The target is an SMI1/KNR4 family protein from the Yersinia pseudotuberculosis complex: MRNIVDDLSRVGKILGYMIHPKFTGHVEQHDFGRGIGAVQPDFGDQYLEFVSLMDGFIIDGYSVYGLSNYDEVHNELFEYNDEQTNILREAPELVVDEINYLIFIGSTGTDSFVYDVRTHKWEVRDRIAIDEAYESFDSLVEFLAAQLARIKADNDL

The starting design is a 71-residue minibinder: SKRIERALRLFRKLLGKLKIQIKKAERRVEEVAEKYPGNVEVVLKAIEYYLKELEEFVENMIDQIKARLRR

Backbone model:
């Protein structure tokens, strides 16, 4: 984890993006709703390790949510997932069954970044066709490494 | 200038992605209309939802282009 976060920080600084500090607050149990429940140890262990080094990021259109809001940017994990739960509750006709098992961890313009509680995979999915998974990773480290590689490729680094 | 050339290359790439996302949004609205025939309210909810997703993509495109022109 530390090596990937150090590289993200280096690349983000080269590209002129603000690098978020480590998260130092308290994390209470959060019920994501939608049948996910409050206890997701595989998610929690990996995600908390990440935010303890870097509290989310926004680099070149790649966004991974943290546990704090920075300036006017809405990039907080619990707020985003609560909003998604409210939308699905208000418009159940739009629900694709998979959404009920996904923790939203970030996005690009075209992609949604998710953790699937059924498979314990970190995934890149289509933002409109959320039931289409383009990639699945066994760990958050592997997921972040893949996003960093794309950011580098997109910027000839 | 090289900044303009990079910004135009990104713009063309993002337009290609936008075209794909428009087709996906259209398909999703059509699927809702087929599943709920005659339900005007549900179809309108779907149209509004997917148009908002496309709007957010366009805003993300603009931000990326602006960032490349500042670099």
């Amino acid at each position: 984890m530390r090596n990937i976060v150090d590289d993200l920080s280096r690349v983000g600084k080269i590209l002129g993006y603000m690098i978020h500090p480590k998260f130092t607050g308290h994390v209470e149990q959060h019920d994501f709703g939608r049948g996910i429940g409050a206890v997701q140890p595989d998610f929690g262990d990996q995600y908390l390790e990440f935010v303890s080094l870097m509290d989310g990021f926004i680099i070149d259109g790649y966004s991974v949510y943290g546990l704090s809001n920075y300036d006017e940017v809405h990039n907080e994990l619990f707020e985003y997932n609560d909003e998604q739960t409210n939308i699905l509750r208000e418009a159940p006709e739009l629900v694709v069954d998979e959404i009920n098992y996904l923790i939203f961890i970030g996005s690009t313009g075209t992609d949604s970044f998710v953790y699937d509680v059924r498979t314990h995979k970190w995934e890149v999915r289509d933002r409109i066709a959320i039931d289409e998974a383009y990639e699945s990773f066994d760990s958050l480290v592997e997921f972040l490494a893949a996003q960093l590689a794309r950011i580098k490729a997109d910027n000839d680094l | 200038s090289k900044r303009i050339e990079r910004a135009l290359r990104l713009f063309r790439k993002l337009l290609g992605k936008l075209k794909i996302q428009i087709k996906k949004a259209e398909r999703r609205v059509e699927e809702v209309a087929e599943k709920y025939p005659g339900n005007v309210e549900v179809v309108l909810k779907a149209i509004e939802y997917y148009l908002k997703e496309l709007e957010e993509f366009v805003e993300n495109m603009i931000d990326q282009i602006k960032a490349r022109l500042r670099r």

The site consists largely of target loops. Target I128 offers a hydrophobic surface among charged D126, R127 and D131, while further patches center on target T110, E93, D60 and N155. The binder meets them with two helices.

Every structure and outcome here is predicted, with no input from binding measurements. Each round alters the template, the best design so far. Residues belong to the binder unless assigned to the target.

## Round 1: Q21V and A25I

With Q21V and A25I in helix 1, the design is predicted to bind worse. Q21 rests against target T110 and I128, whereas V21 only grazes T110. I25 meets target I128 more fully than alanine does, but apparently cannot compensate for valine's shorter reach. The template stays.

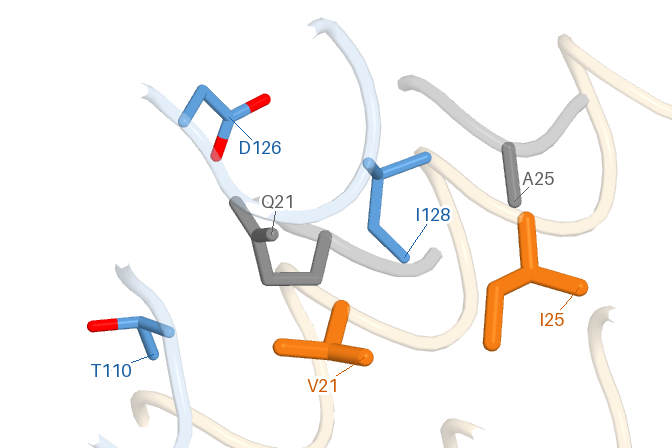
Q21V and A25I beside target T110, D126 and I128, with old side chains gray, new ones orange and target residues blue. The close-ups each come from a single predicted structure, whose polar contacts are dashed; the discussion ignores those that don't recur across predictions.

## Round 2: Q21R and Y50S

Pairing Q21R with Y50S in helix 2 ranks far lower. Both original residues touch target I128, so disturbing them together may undermine that patch. The variant cannot be placed reliably, leaving its contacts unknown, and is discarded.

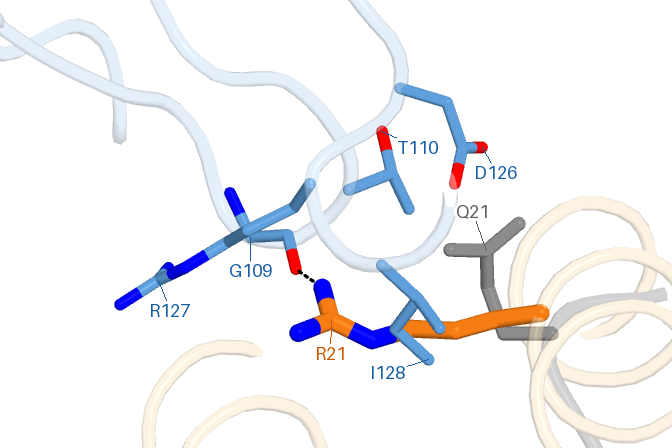
Q21R with target T110, D126, R127 and I128.

## Round 3: V42A and E53L

The helix 2 substitutions V42A and E53L yield a design predicted to bind better. A42 keeps valine's contact with target E93. Position 53 trades a salt bridge to target R127 for packing against both R127 and I128. Leucine plausibly suits the hydrocarbon portions of those side chains, although neither substitution is tested alone. Both enter the template.

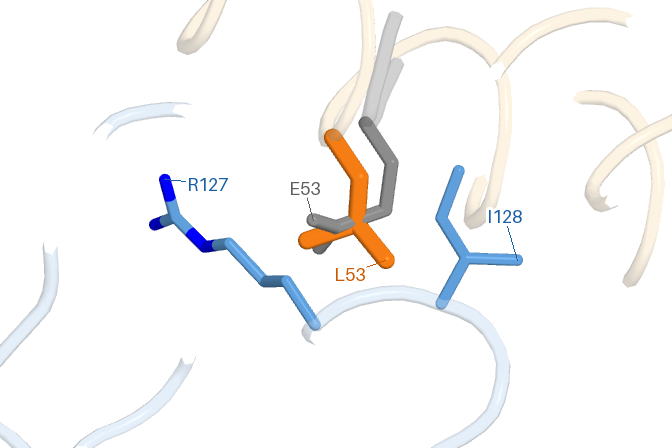
E53L beside target R127 and I128.

## Round 4: E41K and E56R

Two charge reversals in helix 2, E41K and E56R, rank far lower and are rejected. E41 only brushes target E93, but E56 forms a salt bridge with target R127. Repulsion between the arginines is a reasonable suspicion, though the variant has no dependable pose to support it.

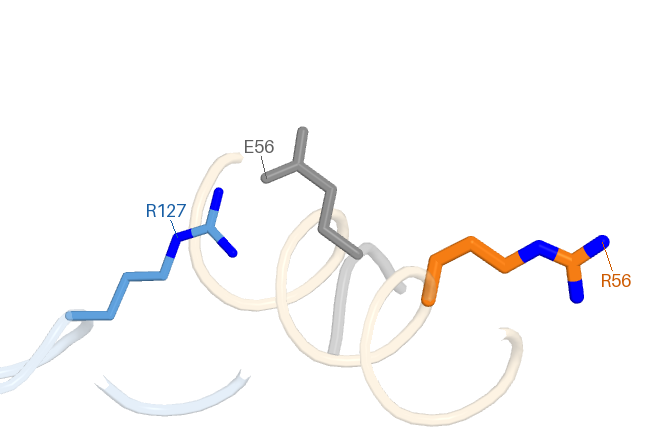
E56R near target R127, with the variant superimposed on the template's pose.

## Round 5: Y50V and L53W

The variant carrying Y50V and L53W is predicted to bind much more weakly. W53 still touches target R127 and I128, but V50 loses tyrosine's contact with I128, and R28 leaves target A129. Extra bulk at one position seemingly cannot replace bulk removed a helical turn away. Neither substitution is kept.

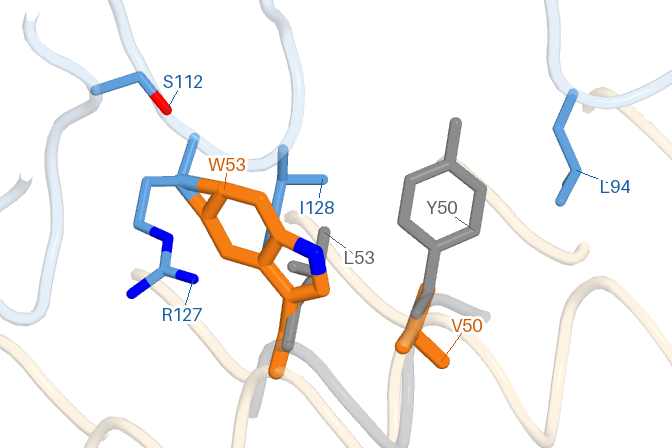
L53W and Y50V among target L94, S112, R127 and I128.

## Round 6: Q21Y and A42H

Together, Q21Y and A42H rank far below the template, which stands. H42 adds a hydrogen bond to target E93. Y21 contacts target T110, R127 and I128 but lacks glutamine's hydrogen bond to target D126. L53 also loses its packing on target R127 and I128, suggesting that the new ring at 21 crowds it out.

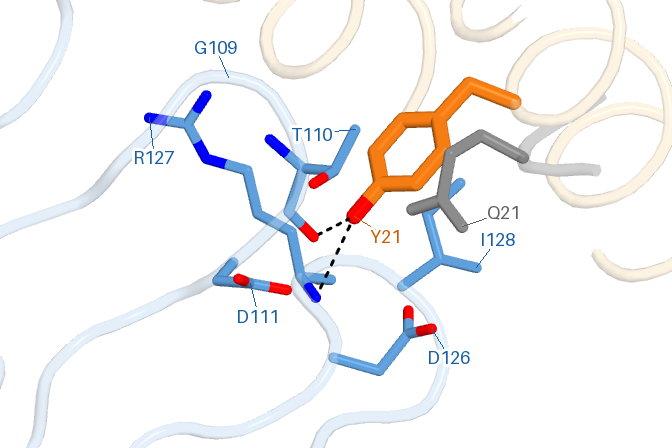
Q21Y amid target T110, D126, R127 and I128.

## Round 7: L14E and G16P

With L14E and G16P in helix 1, the design is predicted to bind more tightly and becomes the template. Neither position contacts the target consistently, before or after. Elsewhere, R9 gains a salt bridge to target D156, Q64 hydrogen-bonds to the backbone of target D60, and N60 exchanges a backbone hydrogen bond with target G61 for packing. Proline can bend a helix, so a change of shape is possible, but no direct contact explains the gain.

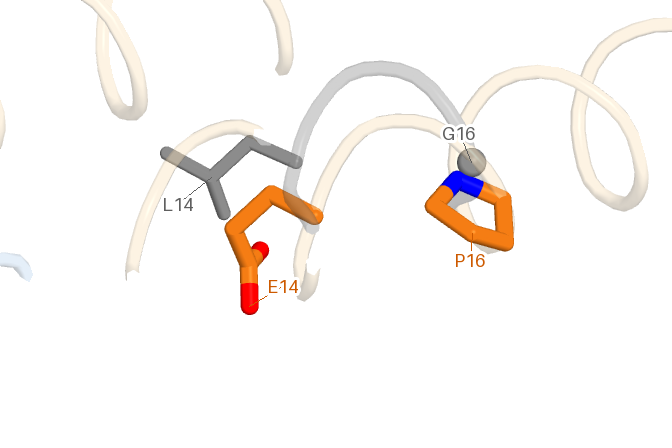
L14E and G16P, with no target residue near enough to draw.

## Round 8: L53M and E56D

L53M and E56D leave the ranking about the same, so the template is retained. M53 contacts target I128 but no longer R127, while the shorter D56 keeps the salt bridge to target R127 without packing against it. Hydrophobic character at 53 and negative charge at 56 may matter more than exact shape.

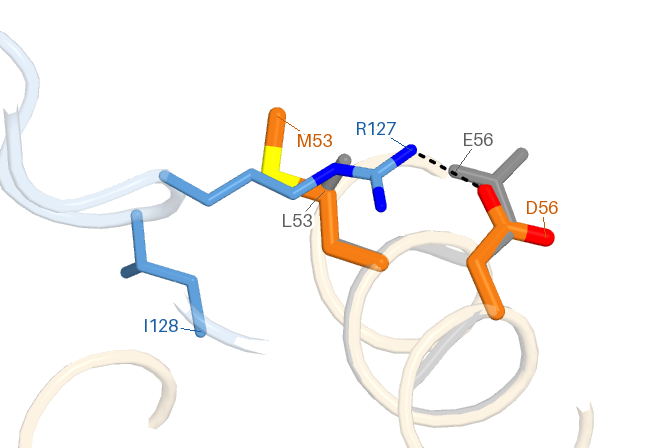
L53M and E56D beside target R127 and I128.

## Round 9: A42R and Y50L

Combining A42R with Y50L gives a variant predicted to bind worse, and it is dropped. R42 adds a salt bridge to target E93, and L50 still touches target I128. The cost may lie in helix 1, where K24 loses packing on target D126 and its salt bridge to target E132, and R28 leaves target A129.

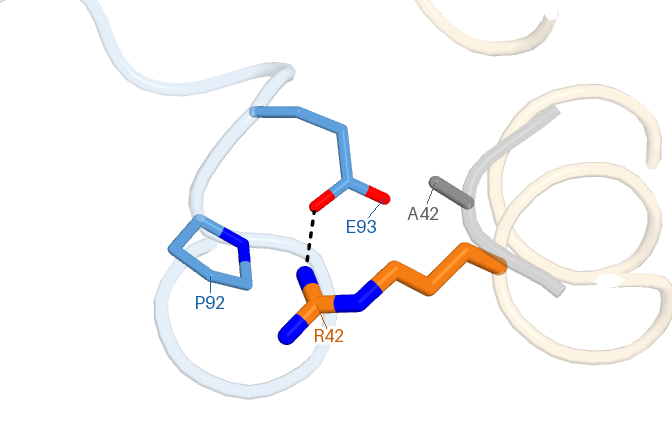
A42R next to target P92 and E93.

## Round 10: K24V and N60E

K24V in helix 1 and N60E in helix 2 rank far lower. K24 forms salt bridges with target D126 and E132 and a hydrogen bond with target Y134. Valine can make none of these and simply lies against target I128 and A129. E60 retains target G109 but loses G61. Removing a positive charge and adding a negative one probably suits this acidic target poorly. The template is unchanged.

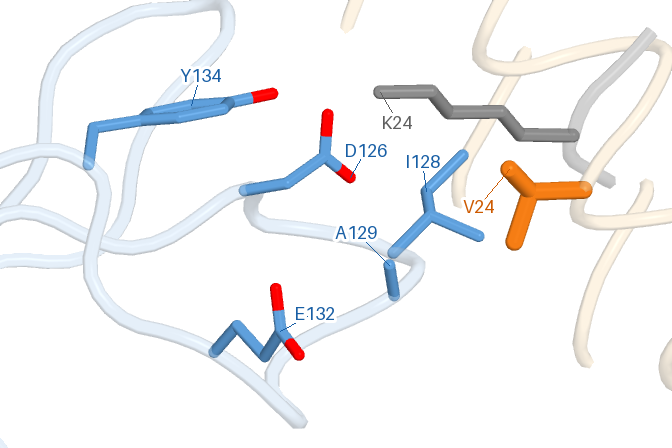
K24V with target D126, I128, A129, E132 and Y134.

## Round 11: A42H and R71K

A design with A42H and the C-terminal substitution R71K is predicted to bind more weakly and is set aside. H42 again hydrogen-bonds to target E93. R71 lies against target L15 and hydrogen-bonds to target N155, whereas K71 finds no lasting partner. Charge alone may not replace arginine's reach, although histidine could share the blame.

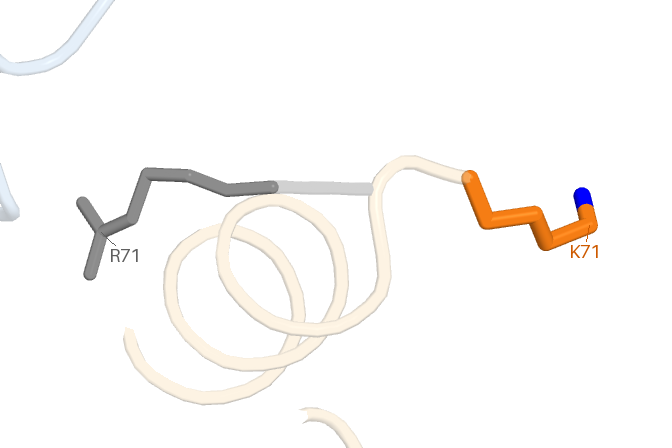
R71K with the old binder superimposed on the new pose and no target residue near enough to draw.

## Round 12: R9K and Q64N

The conservative substitutions R9K in helix 1 and Q64N in helix 2 rank far lower. K9 loses the salt bridge to target D156. Q64 nestles against target D60 and G61 and hydrogen-bonds to the D60 backbone, while N64 makes only a backbone hydrogen bond to target G61. Length appears to matter at one or both positions, and the template keeps its residues.

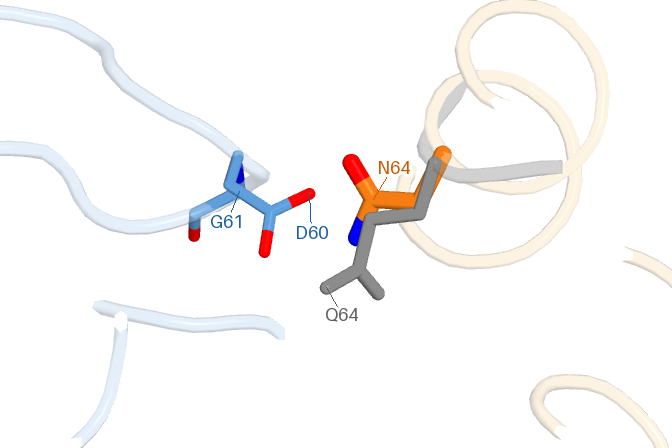
Q64N beside target D60 and G61.

## Round 13: F57S and R71W

After F57S in helix 2 and R71W, the design is predicted to bind worse. The F57 ring covers target G109 and T110, where glycine leaves the backbone accessible. Serine offers a hydrogen bond to that glycine's backbone, probably a poor exchange. W71 also loses arginine's contacts with target L15 and N155. Neither is carried forward.

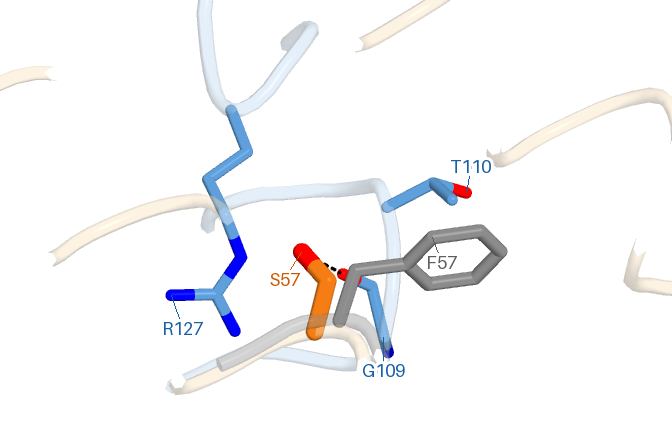
F57S with target G109, T110 and R127.

## Round 14: V32H and L54Q

Introducing V32H in helix 1 and L54Q in helix 2 lowers the ranking sharply. V32 touches target E93, while H32 hydrogen-bonds to its backbone and contacts target L94. Q54 only skims target I128, which leucine packs against, and Q21 also leaves that residue. Poorer burial of this hydrophobic patch may explain the result. The template stays.

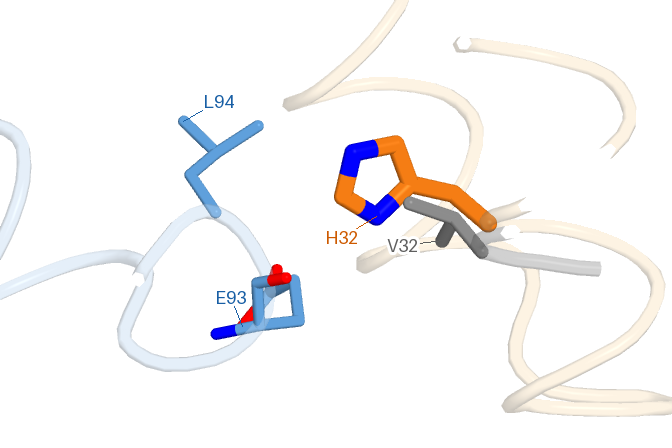
V32H next to target E93 and L94.

## Round 15: Q21V and R28L

The helix 1 variant with Q21V and R28L is predicted to bind far worse and is rejected. Both new side chains touch target I128. However, position 21 gives up target T110 and the hydrogen bond to target D126, while position 28 gives up target A129 and the salt bridge to target D131. Hydrophobic contact seems unable to replace these polar links.

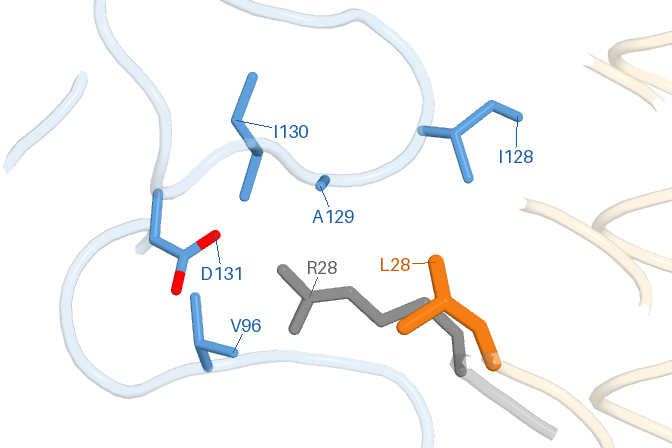
R28L among target V96, I128, A129, I130 and D131.

## Round 16: R9E and Q21Y

R9E with Q21Y ranks far lower, and neither is adopted. E9 loses the salt bridge to target D156 and may repel it. Y21 keeps contact with target T110 and I128 but loses the hydrogen bond to D126. K24 also parts from target E132 and Y134, again suggesting that tyrosine at 21 disturbs its neighbors.

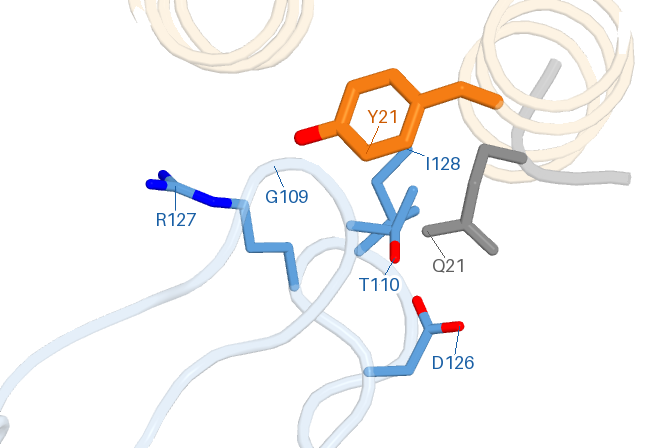
Q21Y with target G109, T110, D126, R127 and I128.

## The final design

The best design comes from round 7. It carries L14E, G16P, V42A and E53L and ranks far above the start.

Its sequence is: SKRIERALRLFRKELPKLKIQIKKAERRVEEVAEKYPGNVEAVLKAIEYYLKLLEEFVENMIDQIKARLRR

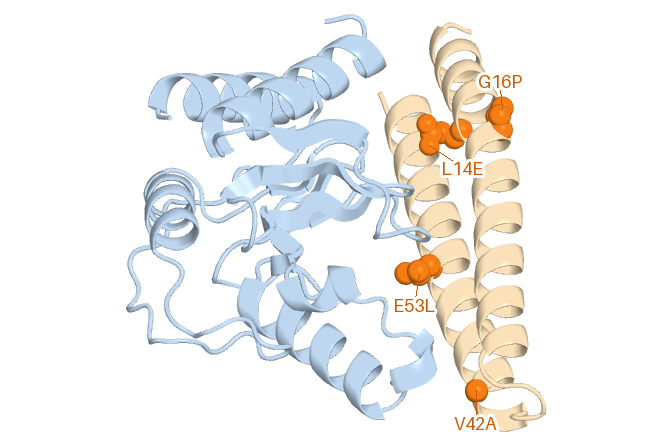
The final complex, with the target pale blue, the binder pale orange and side chains that differ from the start as orange spheres.

Because substitutions come in pairs, preferences at single positions are inferences. The predictions favor hydrophobic cover for target I128 from Y50, L53 and L54, with methionine apparently tolerated at 53, and an aromatic F57 over target G109 and T110. Around this core they favor complementary charges: R9 for target D156, K24 for target D126 and E132, R28 for target D131, and an acid at 56 for target R127. Long hydrogen-bonding side chains, as in Q21, Q64 and R71, complete the pattern, alongside a small A42 and the noncontacting pair E14 and P16.

The predictions disfavor reversing or removing those paired charges, making the hydrophobic core polar, shortening the side chains that reach polar partners, and placing valine or a bulky residue at 21. An added hydrogen bond or salt bridge near target E93 is not expected to repay losses elsewhere.